# Mutations in a helical minibinder against a thiamine pyrophosphate-dependent enzyme

The binder covered a largely nonpolar surface formed by helices and adjoining loops of its target, a thiamine pyrophosphate-dependent enzyme from Pseudomonadota (possibly a single domain of it). All structures and binding outcomes were predicted, and none was tested by experiment.

Target sequence: MNKNELIKMVITKFASHPIIFTTGYASRIAYLLKPEAVNHFYMVGSMGMASAIGRGVASQLSDNSHCPVIVDGEGALLMGLHSLVLEQEASGKILHIIANDASYSSTGGQHIPVSVDYLSGFALAAGYGLVKDLNPSEESFAYELEMAASSIKSGFSALLNCTIEPGPEPLGRIDLPLPQIASRFNAFIEEKGSKILFL

Starting minibinder, 77 residues: MSPDEIIRRALRLLLEIQQQAYEQAGPGDPALIAEIRRRIEGLRRVIRNFFPEGDPEAEELQRSLDELERKLDELEQ

Structure prediction before any mutation:
């Protein structure tokens, strides 16, 4: 499966959950697929912060049935590795989905191999309850999303490290102003039992 | 900071966190001991995939994890 298909499945499965998308292609794909979604937050200019925002949202929710879902790229996760250690101290739990397309154009892989296995090792070392390295099909991904949701209901964060194909470059921009995105997202979080989380 | 430096710092921080968890563990806390062992496996996975075979720093880190597992074995006796 490709990145577009993965994001579409996540949006569909978690339509009643806060979903935070890392900056770049993931956010643009998600916005273009469902620009009206009030439960989406698109990171802009803050590489590596999606998981930290997700944990902040989780701390404001009334239960784990609406746990935040974070869609990260492998590069953004590397920049935010410090947020993985928060699992042991965090009261709120998250579903962390890595859309790892391993594209040579996006990895900058000369610095490090951003291949799958050590990222999941960090999540395991941080104390995530479910950690999976996947080469998903549509059917197997649907199954793994259900298993991850169950882990979070049991009180443990989950990480799905998905090796996928690159999708087509998104042919649009996020053209809704950040204050409007933040306002509708904060209203959604308040409905789920939470307050405004950021500016 | 380079991606390499970020990974090395995260490895050492997580190792320190497990050492501290061990210091808080008692002989009658098998759930915490089992969780520390699970986290050690995560660290071993990172080391195996990040460092080249035979790397001296990787060997040092693996020896630190071996010693921690030995201490956990002693707690379970």
């Amino acid at each position: 499966m490709n990145k577009n298909e993965l994001i579409k499945m996540v949006i569909t499965k978690f339509a009643s959950h806060p979903i935070i998308f890392t900056t770049g292609y993931a956010s643009r794909i998600a916005y273009l697929l469902k620009p009206e979604a009030v439960n989406h937050f698109y990171m802009v200019g803050s590489m590596g912060m999606a998981s930290a925002i997700g944990r902040g949202v989780a701390s404001q929710l009334s239960d784990n049935s609406h746990c935040p879902v974070i869609v990260d790229g492998e590069g953004a996760l590397l920049m935010g590795l410090h947020s993985l250690v928060l699992e042991q101290e965090a009261s709120g739990k998250i579903l962390h989905i890595i859309a790892n397309d391993a594209s040579y154009s996006s990895t900058g892989g000369q610095h490090i191999p951003v291949s799958v296995d050590y990222l999941s090792g960090f999540a395991l070392a941080a104390g995530y309850g479910l950690v999976k390295d996947l080469n998903p099909s549509e059917e197997s991904f649907a199954y793994e999303l259900e298993m991850a949701a169950s882990s979070i209901k049991s009180g443990f964060s989950a990480l799905l490290n998905c090796t996928i194909e690159p999708g087509p470059e998104p042919l649009g921009r996020i053209d809704l102003p950040l204050p409007q995105i933040a306002s509708r997202f904060n209203a959604f979080i308040e409905e789920k039992g939470s307050k405004i989380l950021f500016l | 900071m380079s991606p390499d430096e970020i990974i090395r710092r995260a490895l050492r921080l997580l190792l320190e966190i497990q050492q501290q968890a061990y210091e808080q563990a008692g002989p009658g806390d098998p759930a915490l001991i089992a969780e520390i062992r699970r986290r050690i496996e995560g660290l071993r996975r990172v080391i195996r995939n990040f460092f080249p075979e035979g790397d001296p720093e990787a060997e040092e880190l693996q020896r630190s994890l071996d010693e921690l597992e030995r201490k956990l074995d002693e707690l379970e006796q």

On the binder's first helix, I6, I7, A10, L11 and L14 lay against a target patch that included L78, L81, V85 and F122. The second helix placed L43, V46 and N49 along the target stretch from Y118 to A125. Binder residues Q18, R38, R39 and R45 added hydrogen bonds.

## E35->L

Following E35->L, the predicted complex was far less stable than that of the starting design. E35, on the second helix, had only grazed target G127, and leucine made no lasting contact. Hydrogen bonds were lost elsewhere, from binder Q18, R38 and R39 to target A125, Y128 and Q88, respectively. The glutamate may have helped orient the nearby arginines through its negative charge.

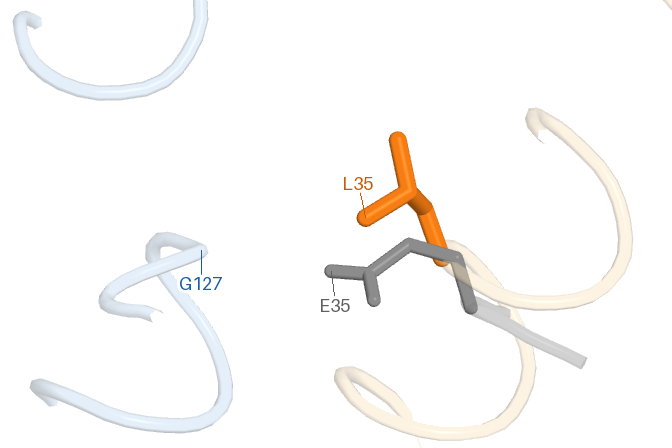
E35->L beside target G127, with the old side chain in gray, the new one in orange and target residues in blue. Here and below, any dashes link polar atoms that lie close in one sampled model; the description keeps to bonds found in a majority of the models.

## R38->I

The mutation modeled here was R38->I, and it appeared to impair binding. On the second helix, R38 had rested against target L124 and hydrogen-bonded to the backbone of Y128. Isoleucine, shorter and without a side-chain donor, scarcely reached L124. Binder R45 also lost its links to target S120 and D133.

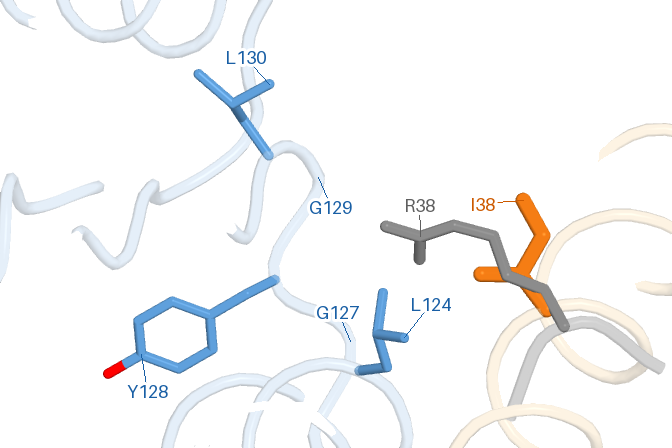
R38->I with target L124, Y128 and G129.

## F50->V

F50->V gave a worse predicted binder. F50, on the second helix, had no persistent target contact, whereas valine settled against target Y118. The contacts therefore did not explain the outcome, although the ring might have supported the binder's own fold.

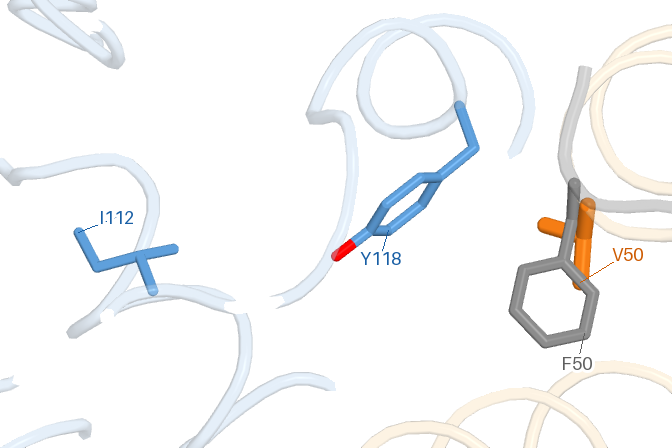
F50->V with target I112 and Y118.

## D4->N/A10->T/R39->I

The binder was changed by D4->N/A10->T/R39->I, and a large impairment of binding was predicted. The mutant could not be placed reliably on the target. Previously, D4 had brushed target H111, A10 had sat against L81 and F122, and R39 had hydrogen-bonded to Q88. Removing that bond or bringing a hydroxyl into a nonpolar patch could have been costly, but the effects were not separable.

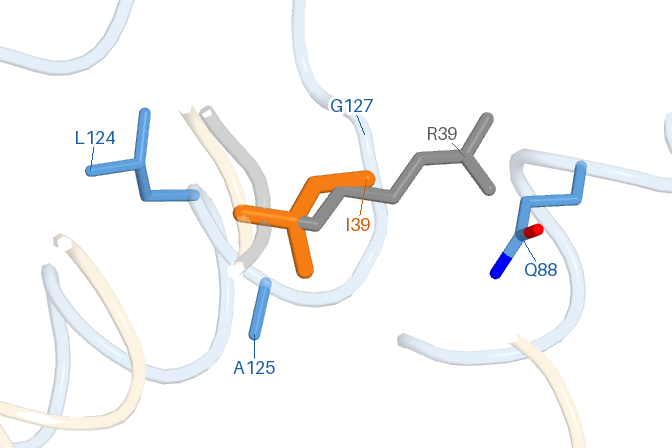
R39->I, overlaid on the earlier design's pose, with target Q88 and A125.

## Q18->T/R39->W/L43->Y

According to the prediction, the Q18->T/R39->W/L43->Y mutant bound far worse than the best design so far, still the starting sequence. No dependable binding arrangement emerged. All three original residues had met target A125, Q18 through a hydrogen bond to its backbone. The aromatic rings may have crowded this spot, and threonine may have been too short to keep the bond.

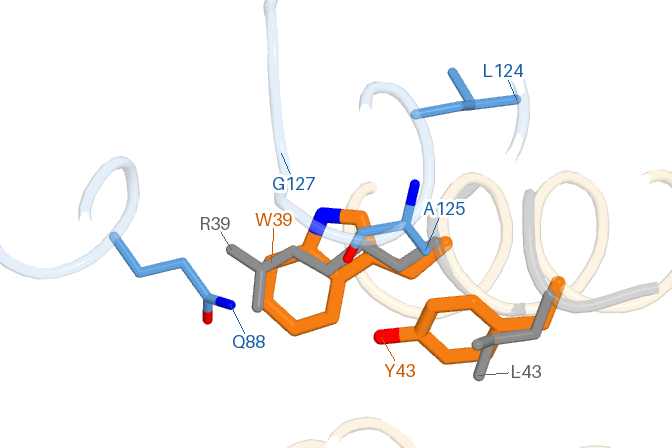
R39->W/L43->Y, overlaid on the earlier design's pose, with target Q88, L124 and A125.

## A10->R/E35->A/R38->E

Following A10->R/E35->A/R38->E, the modeled complex was much less stable. R10 kept alanine's contacts with target L81 and F122 and extended to L84 and V85, but this put a charge among nonpolar side chains. A35 made no steady contact, and E38 lacked arginine's hydrogen bond to target Y128. Binder I7 also came away from target L78. Any of the mutations could have contributed.

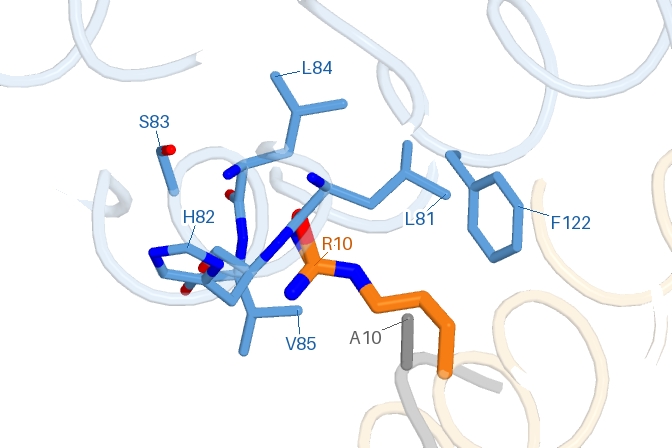
A10->R with target L81, L84, V85 and F122.

## L11->W/Q18->W/N49->Y

When L11->W/Q18->W/N49->Y was modeled, it appeared to impair binding severely, and the binder's position became uncertain. L11 had contacted target F122, Q18 the backbone of A125, and N49 the residue Y118. Each became a larger aromatic residue, which suggested crowding without showing where.

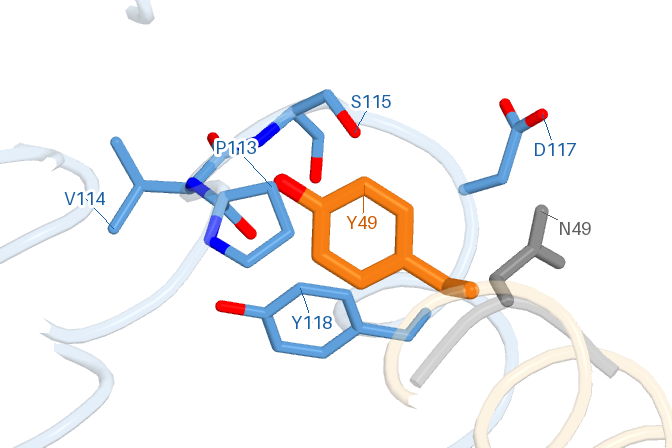
N49->Y, overlaid on the earlier design's pose, with target S115, D117 and Y118.

## R45->M

R45->M made a worse binder in the prediction. From the second helix, R45 had formed a hydrogen bond with target S120 and a salt bridge with D133. Uncharged methionine retained only the contact with G121. A new contact between binder F50 and target Y118 apparently did not make up for the polar interactions.

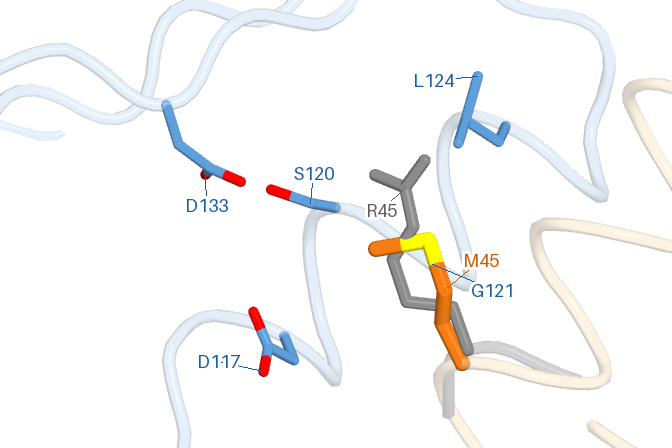
R45->M with target S120, G121 and D133.

## G42->Q/R45->S/N49->K

The second helix was changed by G42->Q/R45->S/N49->K, and weaker predicted binding followed. Q42 lay against target L124 and A125, which glycine had only skimmed, and K49 stayed on Y118. S45 kept none of arginine's interactions. Binder Q18 and R38 also lost their bonds to the target backbone, and L43 left target A125, possibly because glutamine held the helices apart.

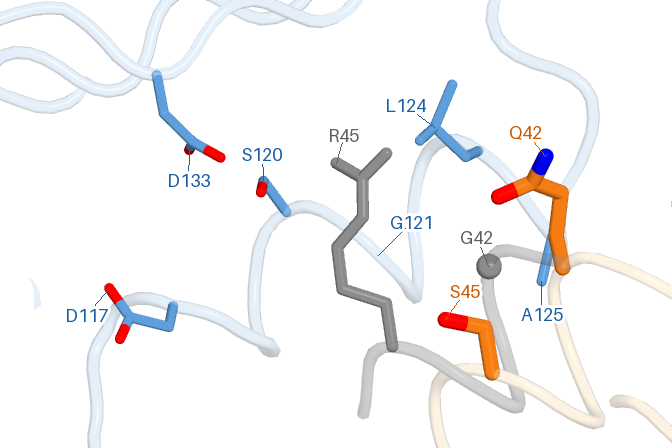
G42->Q/R45->S with target S120, L124, A125 and D133.

## A10->V

According to the prediction, the A10->V mutant bound better than the starting design. Valine preserved this first-helix position's contacts with target L81 and F122 and added H82. Binder R39 no longer packed against target Q88 but still hydrogen-bonded to it. A modestly larger nonpolar side chain probably filled spare room without burying a polar group. This mutant became the best design so far, and V10 was carried forward.

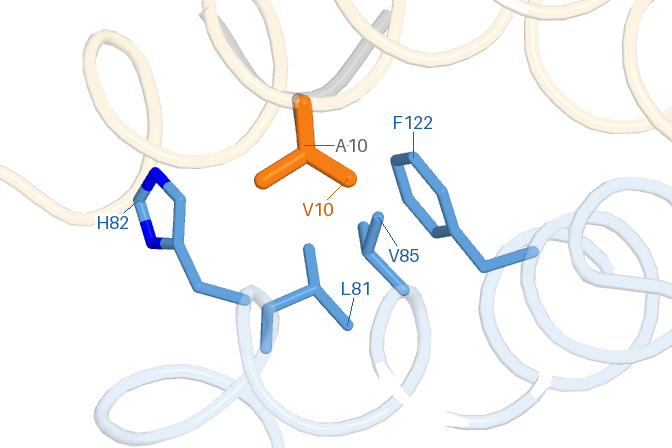
A10->V with target L81, H82, V85 and F122.

## G42->H

Following G42->H, the computed complex was far less stable than that of the V10 design, and no reliable placement was found. G42, on the second helix, had been in faint contact with target G121, L124 and A125. Having no side chain, glycine lets helices approach closely, and a histidine ring probably did not fit between them.

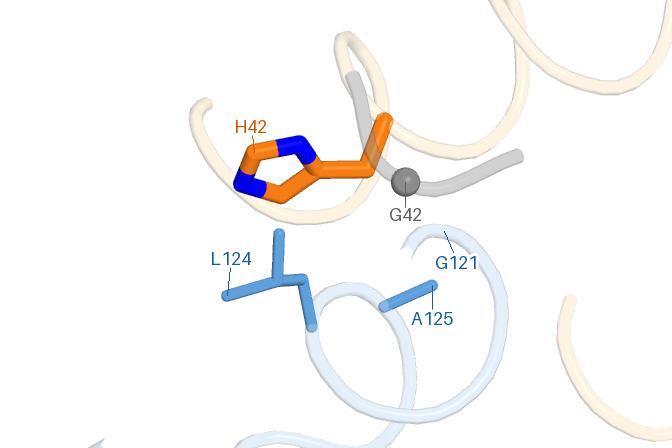
G42->H with target G121, L124 and A125.

## L11->M/V46->L/N49->H

The model in this case carried L11->M/V46->L/N49->H, which appeared to weaken binding greatly. The mutant had no well-defined position on the target. L11 had touched target F122, V46 had fitted against Y118, G121 and F122, and N49 had met S115 and Y118. Leucine may have been too long for the space over G121, although that mutation was not tested alone.

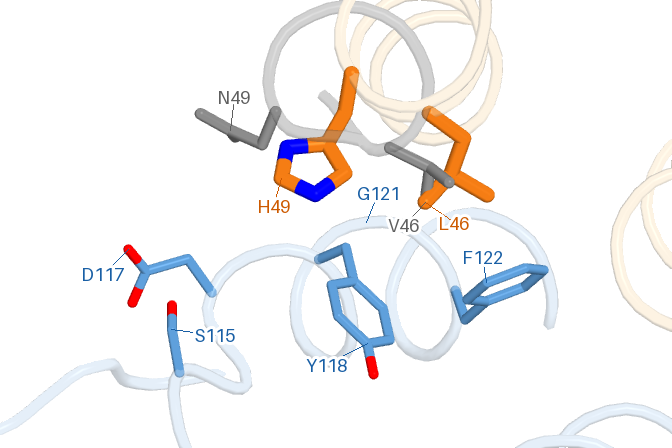
V46->L/N49->H with target S115, Y118, G121 and F122.

## I17->F

I17->F yielded a poorer predicted binder. On the first helix, I17 had leaned on target Q88, whereas phenylalanine contacted V85. The hydrogen bond from binder R39 to Q88 disappeared, as did the contacts of I6 with target M79 and of V10 with target H82. Accommodating the ring may have shifted the whole helix.

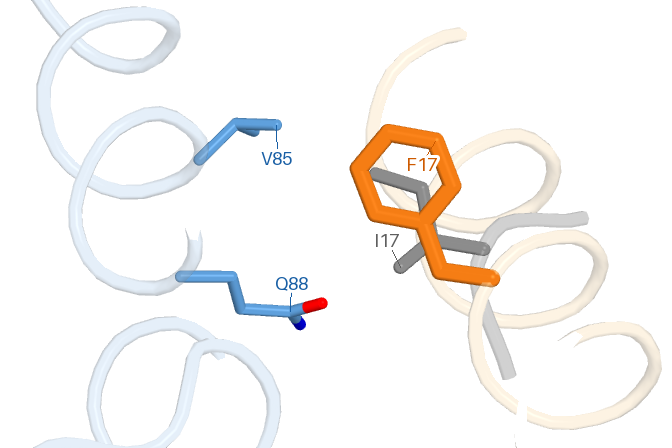
I17->F with target V85 and Q88.

## I6->L/R39->L/L43->H

The binder received I6->L/R39->L/L43->H, and the computed consequence was a large loss of binding. Its placement was too uncertain to assign new contacts. I6 had covered target M79 and L81, while R39 and L43 had rested on A125. Leucine could not reproduce the hydrogen bond from R39 to target Q88. Every mutant lacking R39 fared similarly, but each also carried other mutations.

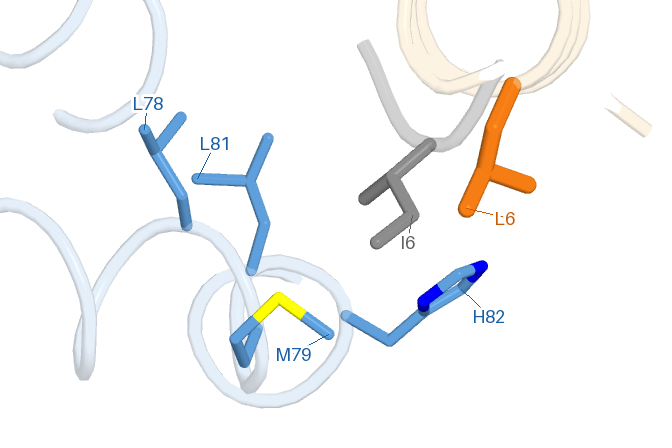
I6->L, overlaid on the earlier design's pose, with target L78, M79 and L81.

## P3->R

The P3->R mutant was predicted to bind worse than the best design so far. Proline, at the start of the first helix, had packed against target Y104, while arginine only brushed L78 and Y118. Binder N49 gained a contact with target D117, but I6 and I7 parted from target M79 and L78, respectively. The compact, rigid proline may have helped seat this end of the helix.

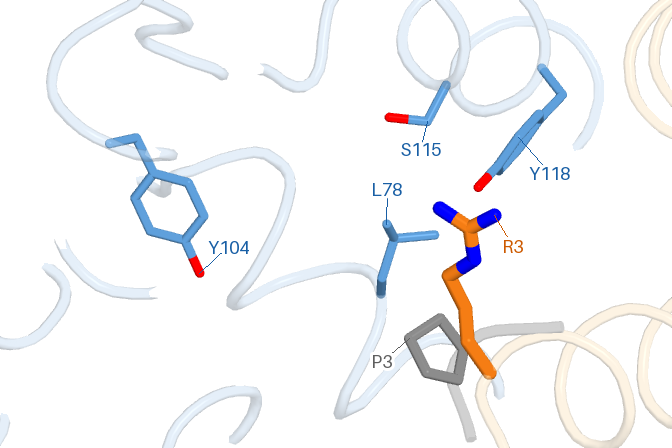
P3->R with target L78, Y104 and Y118.

## L13->I/E35->Q/G42->H

Following L13->I/E35->Q/G42->H, the complex was expected to be far less stable, and its geometry was unresolved. L13 had contacted target V85, E35 had grazed G127, and G42 had faced G121, L124 and A125. Because G42->H alone had a similar outcome, it was probably sufficient here, and little could be learned about the other mutations.

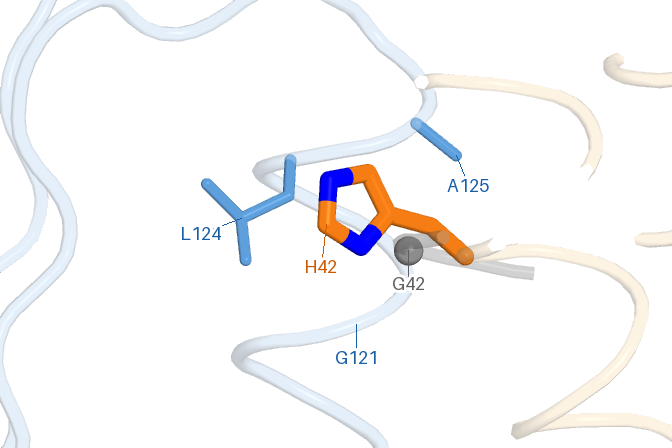
The G42->H mutation beside target G121, L124 and A125.

## R9->Q/Q18->N/N49->G

The combination modeled here was R9->Q/Q18->N/N49->G, and it appeared to enhance binding over the V10 design. On the first helix, Q9 hydrogen-bonded to target H82, where R9 had made no lasting contact, and the shorter N18 kept the bond to the backbone of target A125. On the second, G49 gave up asparagine's packing on target S115 and Y118, and R45 left G121.

Meanwhile, binder F50 came against target Y118 and I7 reached L119. Either the new hydrogen bond or the added nonpolar packing could have explained the gain, and no single mutation could be credited. All three were kept.

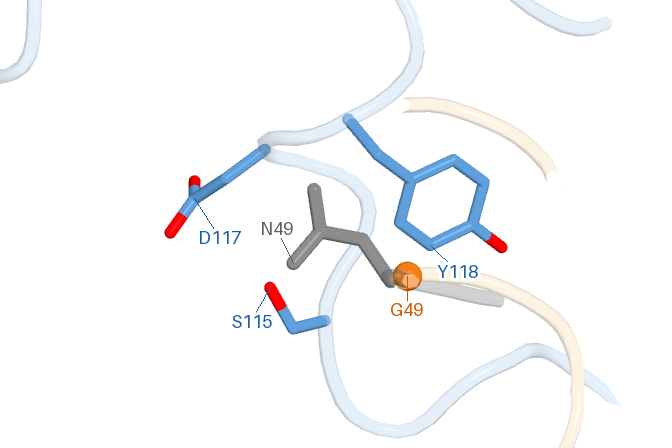
N49->G with target S115, D117 and Y118.

## A10->V combined with R9->Q/Q18->N/N49->G

The best design overall carried R9->Q/A10->V/Q18->N/N49->G. It was predicted to bind far better than the start, and its interface was modeled with confidence.

Final sequence: MSPDEIIRQVLRLLLEINQQAYEQAGPGDPALIAEIRRRIEGLRRVIRGFFPEGDPEAEELQRSLDELERKLDELEQ

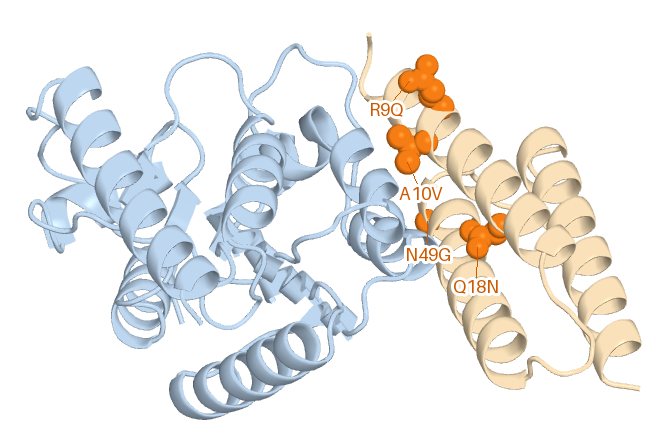
The whole final complex, with the target in pale blue, the binder in pale orange and the side chains that differ from the start as orange spheres.

## What the predictions favored on this target

The predictions favored an aliphatic face on the binder's first helix, made of P3, I6, I7, V10, L11, L13 and L14, over the target patch around L78, L81, V85 and F122. Valine in place of alanine at position 10 was the only gain traced to a single mutation. On the second helix, L43, V46 and F50 continued the nonpolar surface over target Y118 to A125, with glycine at position 42 apparently allowing a close approach.

Around this core, the favored side chains could form hydrogen bonds: glutamine at 9 for target H82, an amide at 18 for the A125 backbone, and arginines at 38 and 39 for the Y128 and G129 backbone and for Q88. Binder E35 and R45 were also preferred to the nonpolar replacements tried, although neither held a steady target contact in the final complex.

The predictions disfavored histidine at binder position 42, phenylalanine at 17, arginine at 3, isoleucine at 38 and valine at 50. With less certainty, since the evidence came from combined mutations, they also argued against polar or charged residues at 10, the loss of R39, and added bulk at 11, 18, 43 and 46.